Reading a thioesterase surface through successive binder mutations

The target is a thioesterase domain-containing protein from Sandaracinus amylolyticus, and the sequence below may be one domain of it. Thioesterases are enzymes that cleave thioester bonds. The chemical problem at this site is its mixed character. Strands present small and greasy side chains, among them Val72, Val74, Val103, Val104, Val105, Leu122 and Ala126, interspersed with polar Ser75, Ser98 and Thr124. Around them lie basic residues, Arg97, Lys101, Arg102 and Lys129, with one acid, Glu107, and a loop at Gly99 and Gly100 that offers little except its backbone. A binder must cover the greasy strands while also satisfying charge and exposed backbone. Here that is attempted by a minibinder of 67 residues, whose first two helices and adjoining loops face the target. All the structures are models and all the rankings are predictions computed from them; nothing has been measured in the laboratory.

Target sequence: MDDLLASSRFASWLGLRIVSRSDGACRIELPIRDEHANTRGIAHGGVIASLIDTAAGAAIALQPSIDGQGVVTVSLATSYLAPAQVGDVLVAEARRRSGGKRVVVCEVEVTSTKGDAIATALVTLAAAKPV

Starting binder sequence: SLESEVAEVIRHIAEVFGNNPAVIIFELEMLEEFYDPDEYPAVGDIIRRALRRLRRKLRRQLRRAAS

Predicted starting complex, target first:
Amino acid sequence: MDDLLASSRFASWLGLRIVSRSDGACRIELPIRDEHANTRGIAHGGVIASLIDTAAGAAIALQPSIDGQGVVTVSLATSYLAPAQVGDVLVAEARRRSGGKRVVVCEVEVTSTKGDAIATALVTLAAAKPV
Amino acid sequence: SLESEVAEVIRHIAEVFGNNPAVIIFELEMLEEFYDPDEYPAVGDIIRRALRRLRRKLRRQLRRAAS
Repeated sequence: MDDLLASSRFASWLGLRIVSRSDGACRIELPIRDEHANTRGIAHGGVIASLIDTAAGAAIALQPSIDGQGVVTVSLATSYLAPAQVGDVLVAEARRRSGGKRVVVCEVEVTSTKGDAIATALVTLAAAKPV
Repeated sequence: SLESEVAEVIRHIAEVFGNNPAVIIFELEMLEEFYDPDEYPAVGDIIRRALRRLRRKLRRQLRRAAS
């Protein structure tokens, strides 16, 4: 069981499944269901963006935090390359590429198990500030 | 340091989106919004300098596209 996804109601509701995690990397799968798609069976771009954001956050969730702060997404830049359809299984691969303990950039690639390139993204994340 | 991390992140963003200053500007504006300049003046200076250069570059590109 993956404690990160078990503690996230949004990730569980969406159906995300962590396949692997390592230092600064994460692979997540998402089987596309009817609930993710429009009436033509094409997954909403927001579902793809949610997969991307979660993969980026999971890739850095194992990094030590200096003061135990959470991580927030500052920006998410996505290029959608091809549609995803109900029945597809999407795979997001996130890798930390730059930054350090307080601000990082992750690159995320989304493919289908059929071999299609679905999306590519750059996600900037930062340590949450105290309130 | 946070300053060095922000500088590294800005360089990486610029490398990824190199020929599209509008996209880089958007990314850096998100960073600017996140870091309050009263709390992070050095970080704010780094971001503002990068934004000034990018905005000049974008204006030059738009002039060339319009001519």

The starting binder is the first reference. Each step is compared with the reference of the moment, and a set of mutations is carried forward only if it ranks better.

The first step combines F26A and F34Y, both in helix 2 of the binder. The pair ranks better than the starting design and becomes the reference. Binder residue 26 has no lasting contact with the target before or after. Phe34 lies against target residues Val72, Val74, Ala126 and Lys129, and its backbone hydrogen-bonds to Lys129. Tyr34 keeps that backbone bond and most of the packing, and its side chain adds hydrogen bonds to the backbone of Ala127 and Lys129. A plausible reason is that tyrosine keeps the aromatic ring while supplying a polar hydroxyl, although the two mutations are not separated.

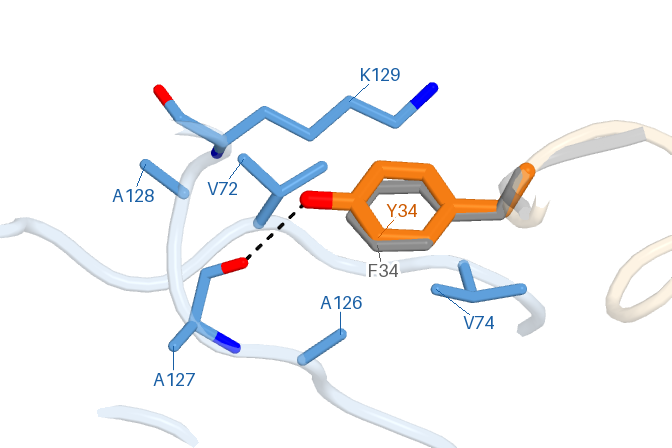
Close-up of F34Y, with the old side chain in gray, the new one in orange and target residues including Val74, Ala126, Ala127 and Lys129 in blue. Only one of the repeated predictions is pictured each time, with dashes for its possible hydrogen bonds; some don't hold up in repeat predictions, and the text doesn't count them.

The second step makes E8K and I13A in helix 1. The modelled interface deteriorates sharply, and the reference stays. In the reference, binder Glu8 rests on target Ser98 and binder Ile13 on target Val105. With both replaced, the model no longer settles on a reliable placement, so new contacts cannot be read. Alanine offers less greasy surface to Val105 than isoleucine does, which may contribute, but the charge reversal at position 8 is just as open to blame.

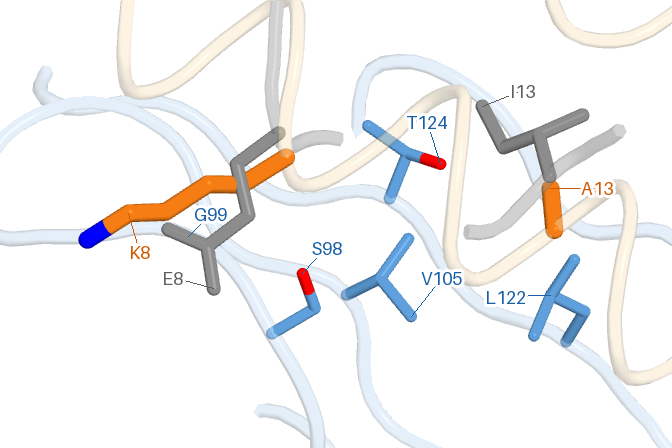
Close-up of E8K and I13A, with target residues including Ser98, Val105 and Leu122.

The third step pairs E5K in helix 1 with Y34E in helix 2. It scores far below the reference, which is retained. Binder Glu5 packs on target Gly100 and Arg102, forms a salt bridge with Arg102, and hydrogen-bonds through its side chain to the backbone of Lys101, Arg102 and Val103. Tyr34 makes the contacts described in the first step. The variant has no dependable pose. Lysine at position 5 would bring positive charge towards a basic stretch of the target, a likely source of repulsion, but the loss of the aromatic ring at position 34 cannot be excluded.

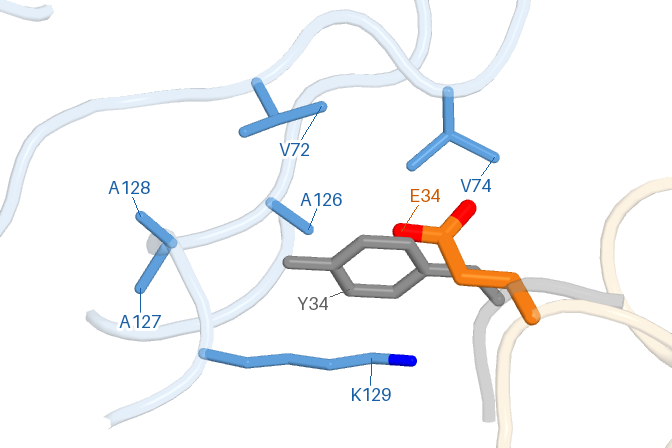
Close-up of Y34E, with the variant laid onto the earlier design's pose and target residues including Val74, Ala126, Ala127 and Lys129.

In the fourth step the mutations are E5G in helix 1 and E27R in helix 2. This combination, too, ranks far worse, and the reference is unchanged. Glu5 has the same role as before, while binder Glu27 hydrogen-bonds to target Ser75. The model gives no trustworthy placement for the double mutant. Glycine has no side chain with which to replace the contacts of Glu5, which probably matters, though arginine at position 27 may also do harm.

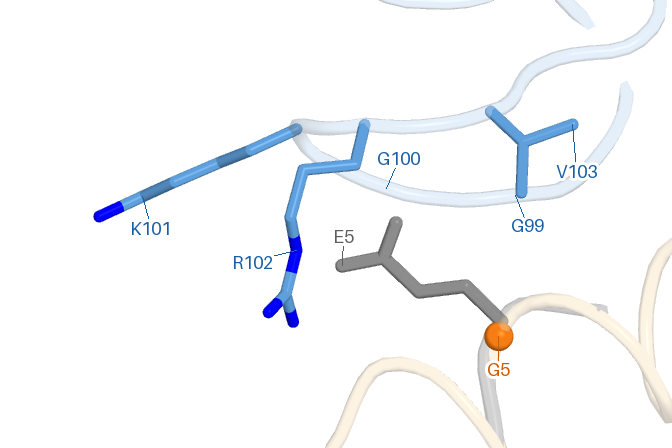
Close-up of E5G, with the variant laid onto the earlier design's pose and target residues including Gly100, Lys101, Arg102 and Val103.

The fifth step joins L2N, near the start of helix 1, to E27R. The pair is predicted to bind much more weakly, so it is not carried forward. Binder Leu2 packs on target Arg102, and Glu27 again bonds to Ser75. Once more the interface cannot be placed with confidence. Arginine reverses the charge at position 27, which may be unfavourable, but the share owed to the polar asparagine at position 2 is unknown.

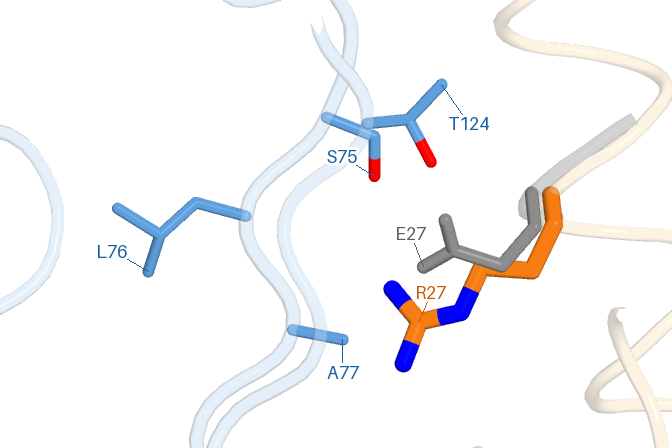
Close-up of E27R, with the variant laid onto the earlier design's pose and target residues Ser75, Leu76, Ala77 and Thr124.

The sixth step consists of N20Q, in the loop after helix 1, and M30A in helix 2. The modelled interface improves, and this design is the new reference. Binder residue 20 has no lasting contact in either version. Met30 packs on target Ser75, whereas the much smaller Ala30 packs on target Val74. Alanine may simply suit a close approach between helix and strand better than a long side chain, but N20Q comes with it and the gain belongs to the pair.

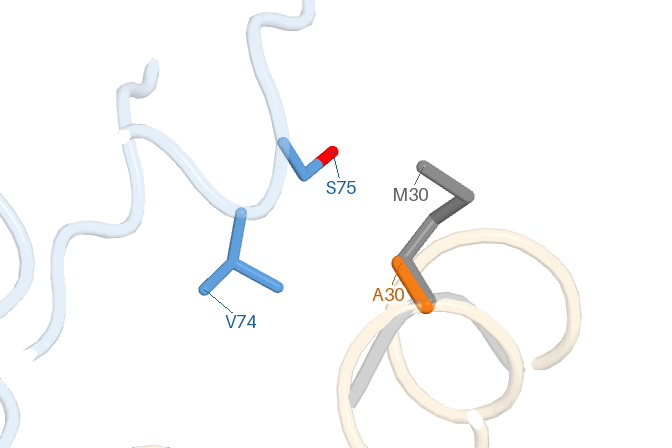
Close-up of M30A, with target residues Val74 and Ser75.

The seventh step sets E27K in helix 2 beside Q61F in helix 3. It ranks far worse than the reference, which remains in place. Residue 61 does not touch the target in either form. Lys27 keeps the hydrogen bond to target Ser75, and also packs on Leu122 and bonds through its side chain to that residue's backbone. The contacts therefore increase while the ranking falls, and they do not explain the result.

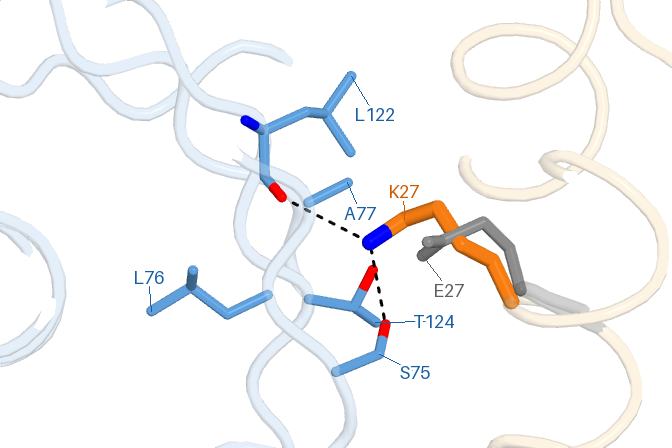
Close-up of E27K, with target residues including Ser75, Leu122 and Thr124.

The eighth step introduces E8S in helix 1 and N19R in the following loop. It scores far below the reference, and neither mutation is kept. Binder Glu8 packs on target Ser98 and its side chain hydrogen-bonds to the backbone of Gly99; Asn19 has no steady partner. The variant yields no pose firm enough to interpret. Serine is shorter and uncharged, so it may be a poor substitute for glutamate, but N19R is not tested apart from it.

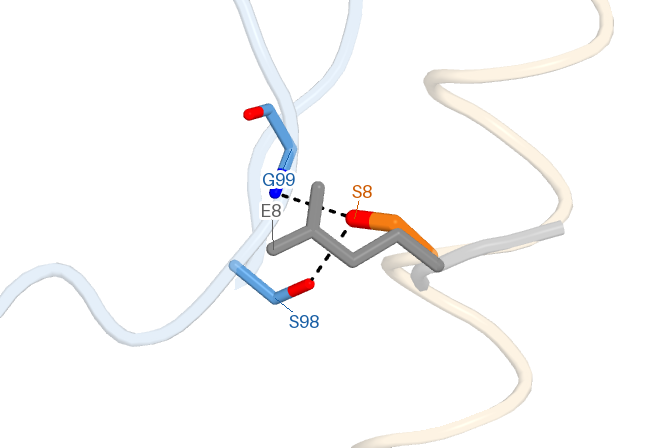
Close-up of E8S, with target residues Ser98 and Gly99.

The ninth step brings together H12D in helix 1 and L31I in helix 2. The variant is predicted to bind far more weakly, and the reference stands. Binder His12 packs on target Arg97, Ser98, Val105 and Glu107 and hydrogen-bonds to Ser98 and Glu107. Asp12 gains a salt bridge with Arg97 and keeps the bond to Ser98, but loses Val105 and Glu107. Leu31, which only grazes Val74, Val103 and Thr124, gives way to an isoleucine packed on Thr124. Elsewhere, binder Glu15 pairs with Arg97 and Phe17 reaches Ala77. A likely cost is placing a negative aspartate near the negative Glu107, one that the new salt bridge does not repay.

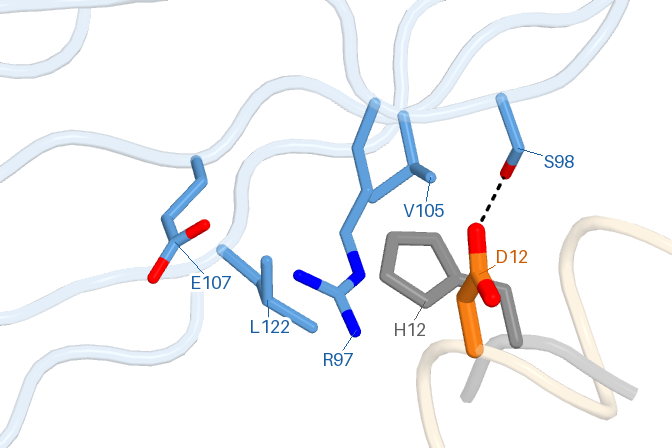
Close-up of H12D, with target residues including Arg97, Ser98, Val105 and Glu107.

The tenth step is I24A in helix 2 with D36P in the loop beyond it. This design ranks better and becomes the reference. Binder residue 24 has no lasting contact before or after. Asp36 has none either, while Pro36 lightly brushes target Lys129. Binder Glu5 also packs on Arg102 here. These are small changes, and they do not clearly account for the improvement.

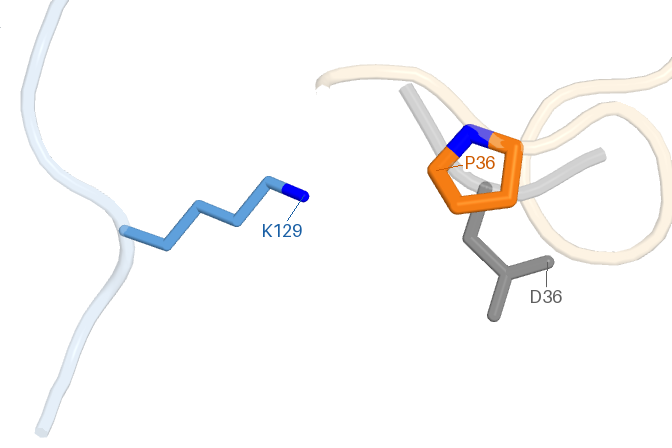
Close-up of D36P, with target residue Lys129.

The eleventh step changes E5M in helix 1 and A30I in helix 2. It ranks far worse, leaving the reference as it was. Glu5 packs on target Gly100, Lys101 and Arg102 and holds the backbone of Lys101, Arg102 and Val103 through its side chain; Ala30 makes only slight contact with Val74 and Ser75. No reliable arrangement emerges for the mutant. Methionine has neither the charge nor the hydrogen-bonding oxygens of glutamate, a reasonable suspect, although the bulkier isoleucine at position 30 may contribute.

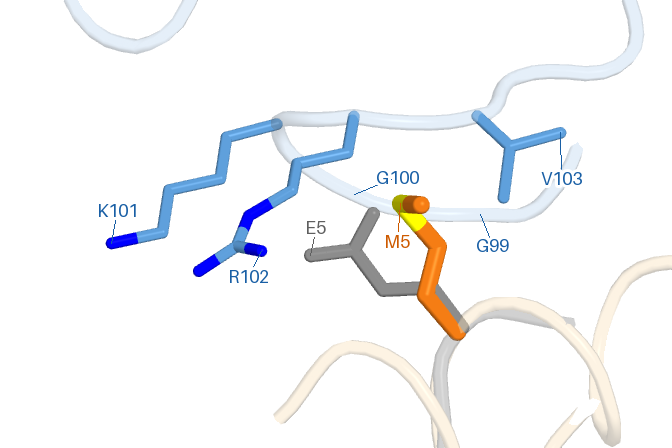
Close-up of E5M, with the variant laid onto the earlier design's pose and target residues including Gly100, Lys101, Arg102 and Val103.

The twelfth step makes four mutations together: E15R in helix 1, G18K in the loop after it, A22G in helix 2 and R60A in helix 3. The set scores above the reference and replaces it. None of the four positions has steady contact with the target, before or after. Among unchanged binder residues, Glu8 loses its side-chain bond to the Gly99 backbone but gains a bond from its own backbone to Ser98, while His12 loses its hydrogen bond to Ser98 and its packing on Glu107. The contacts do not explain the gain, and no one mutation can be credited.

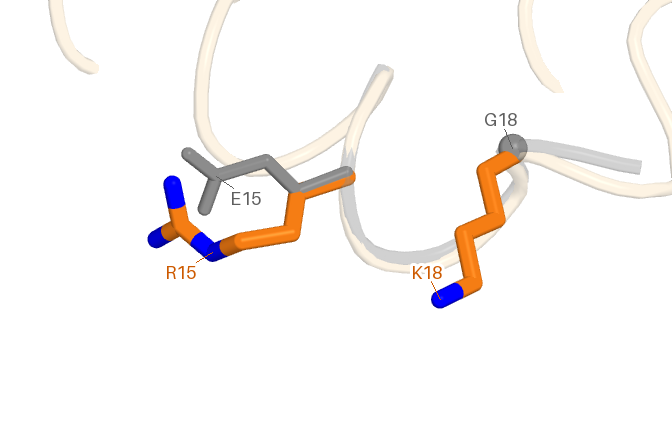
Close-up of E15R and G18K, with no target residue close enough to be drawn.

The thirteenth step combines E27K and E33A, both in helix 2. The modelled interface deteriorates, and the reference is kept. Residue 33 does not contact the target in either form. Lys27 again retains Ser75 and adds packing and a side-chain bond to the backbone at Leu122. Meanwhile binder Ile13 loses its packing on Val105 and Glu8 its backbone bond to Ser98, although His12 regains a bond to Ser98 and Ala30 packs on Val74. Lost contacts in helix 1 may outweigh those gained, but this is uncertain.

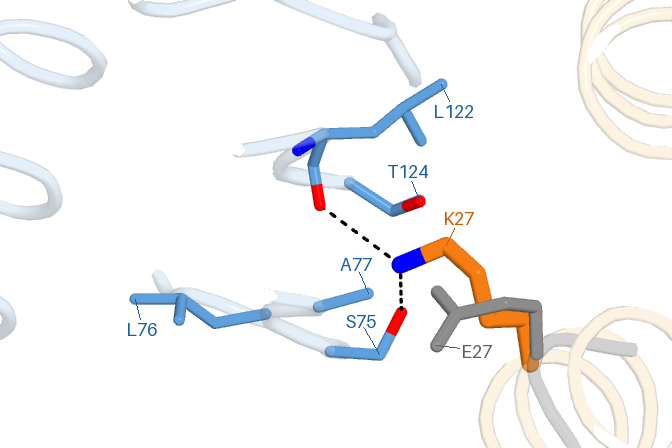
Close-up of E27K, with target residues including Ser75, Ala77 and Leu122.

The fourteenth step alters E5I and V16Y in helix 1, F17Y in the next loop and Y35E in the loop after helix 2. It ranks far worse, and none of the four is kept. Glu5 makes its usual contacts around Gly100 and the neighbouring backbone, Val16 and Phe17 both pack on target Leu122, and Tyr35 skims Arg102, Val103, Ala126 and Lys129. The altered interface has no well-defined pose. Isoleucine cannot form the side-chain hydrogen bonds of Glu5, which is probably part of the trouble, but four simultaneous changes prevent a firm assignment.

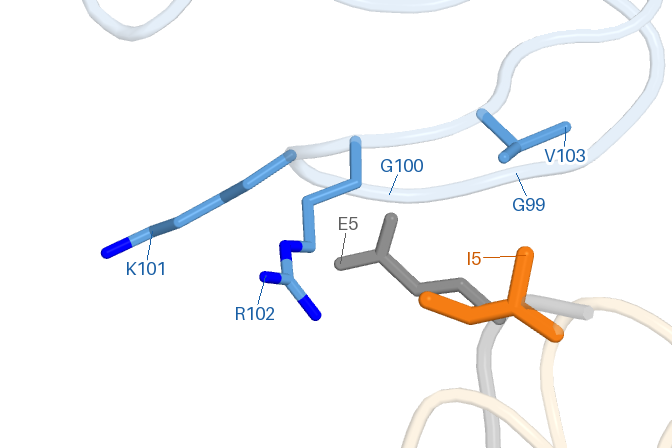
Close-up of E5I, with target residues including Gly100, Lys101, Arg102 and Val103.

The fifteenth step returns to E27K with Q61F, now on the current reference. The pair ranks worse, plainly though not drastically, and is left out. Lys27 bonds to target Ser75, packs on Ser75 and Leu122, and bonds to the Leu122 backbone; Phe61 remains without a target contact. His12 gains a bond to Ser98 and Ala30 packs on Val74, while Glu8 loses its backbone bond to Ser98. As before, a fuller set of contacts at position 27 accompanies a poorer prediction, without a clear explanation.

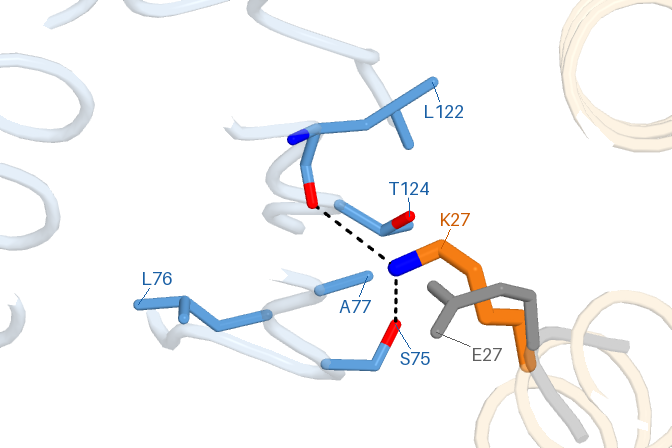
Close-up of E27K on the later reference, with target residues including Ser75, Leu122 and Thr124.

The sixteenth step places E8S in helix 1 alongside E27K in helix 2. The result scores below the reference, which is unchanged. Ser8 bonds through its side chain to the Gly99 backbone but gives up both the packing on Ser98 and the backbone bond to it. Lys27 repeats its contacts with Ser75 and Leu122. Binder Glu5 also packs on Gly99, and His12 regains Ser98 and Glu107. The smaller serine covers less of the target, a possible reason for the decline, but E27K is present as well.

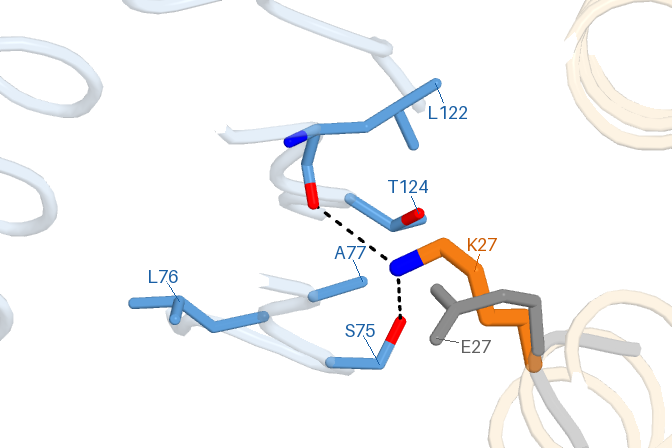
Close-up of E27K in the design that also carries E8S, with target residues including Ser75, Leu122 and Thr124.

The seventeenth step comprises E5D in helix 1 and three loop mutations, F17Y, Y35F and Y40F. The design is predicted to bind more weakly, and the reference holds. Asp5 still packs on Gly100, adds Val103, and keeps its side-chain bonds to the backbone of Lys101, Arg102 and Val103. Tyr17 stays on Leu122, Phe35 packs on Val103, and residue 40 only skirts Lys129 in both versions. Since the main contacts survive, they do not explain the decline, and the mutation responsible is not isolated.

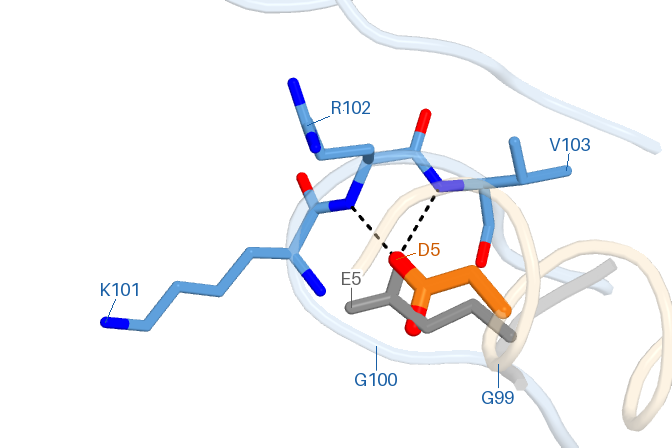
Close-up of E5D, with target residues including Gly100, Lys101, Arg102 and Val103.

The best design overall is the one from the twelfth step, which ranks far better than the starting binder. It carries F26A, F34Y, N20Q, M30A, I24A, D36P, E15R, G18K, A22G and R60A.

Final binder sequence: SLESEVAEVIRHIARVFKNQPGVAIAELEALEEYYPPDEYPAVGDIIRRALRRLRRKLRAQLRRAAS

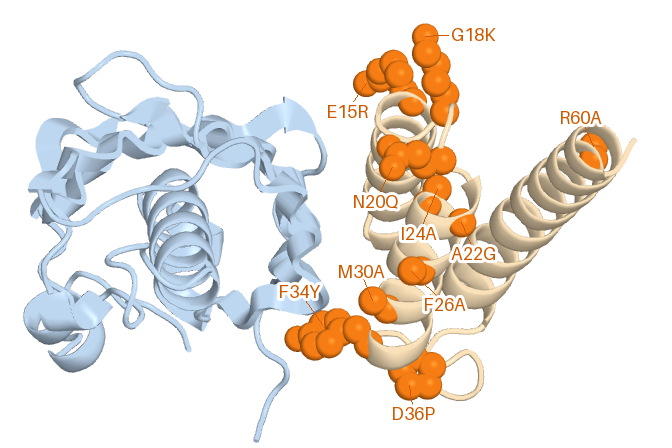
The whole final complex, with the target in pale blue, the binder in pale orange and the side chains that differ from the start as orange spheres.

Taken together, the predictions favor a binder that meets the Gly100 to Val103 stretch of this target with an acid. At binder position 5, glutamate bonds to exposed backbone beside basic side chains; lysine, glycine, methionine and isoleucine all accompany large losses, and even aspartate accompanies a plain one, though always with other mutations. Glutamate is also favored at position 8, near Ser98 and Gly99, over lysine or serine, and at position 27, beside Ser75, over lysine or arginine. The lysine results warn that added contacts need not mean a better prediction. At position 12, histidine appears to suit the mixed setting of Arg97, Ser98 and Glu107 better than aspartate, with the same reservation about partners.

The greasy strands call for matching surface. Binder Val9, Ile13, Val16 and Phe17 cover Val103 to Val105 and Leu122, and the changes tried at the last three never appear in a design that ranks better; Val9 is untested. Leu2, against Arg102, is likewise best left alone on present evidence. Position 34 favors an aromatic ring with a hydroxyl, which can lie along Val72, Val74 and Ala126 and still bond to the backbone, whereas glutamate there accompanies a large loss. Position 30, close to Val74 and Ser75, seems to prefer a small side chain. What to avoid, then, is positive charge at positions 5, 8 and 27, and bulk at position 30. Finally, some gains come with mutations that never touch the target, so the contacts alone do not tell the whole story.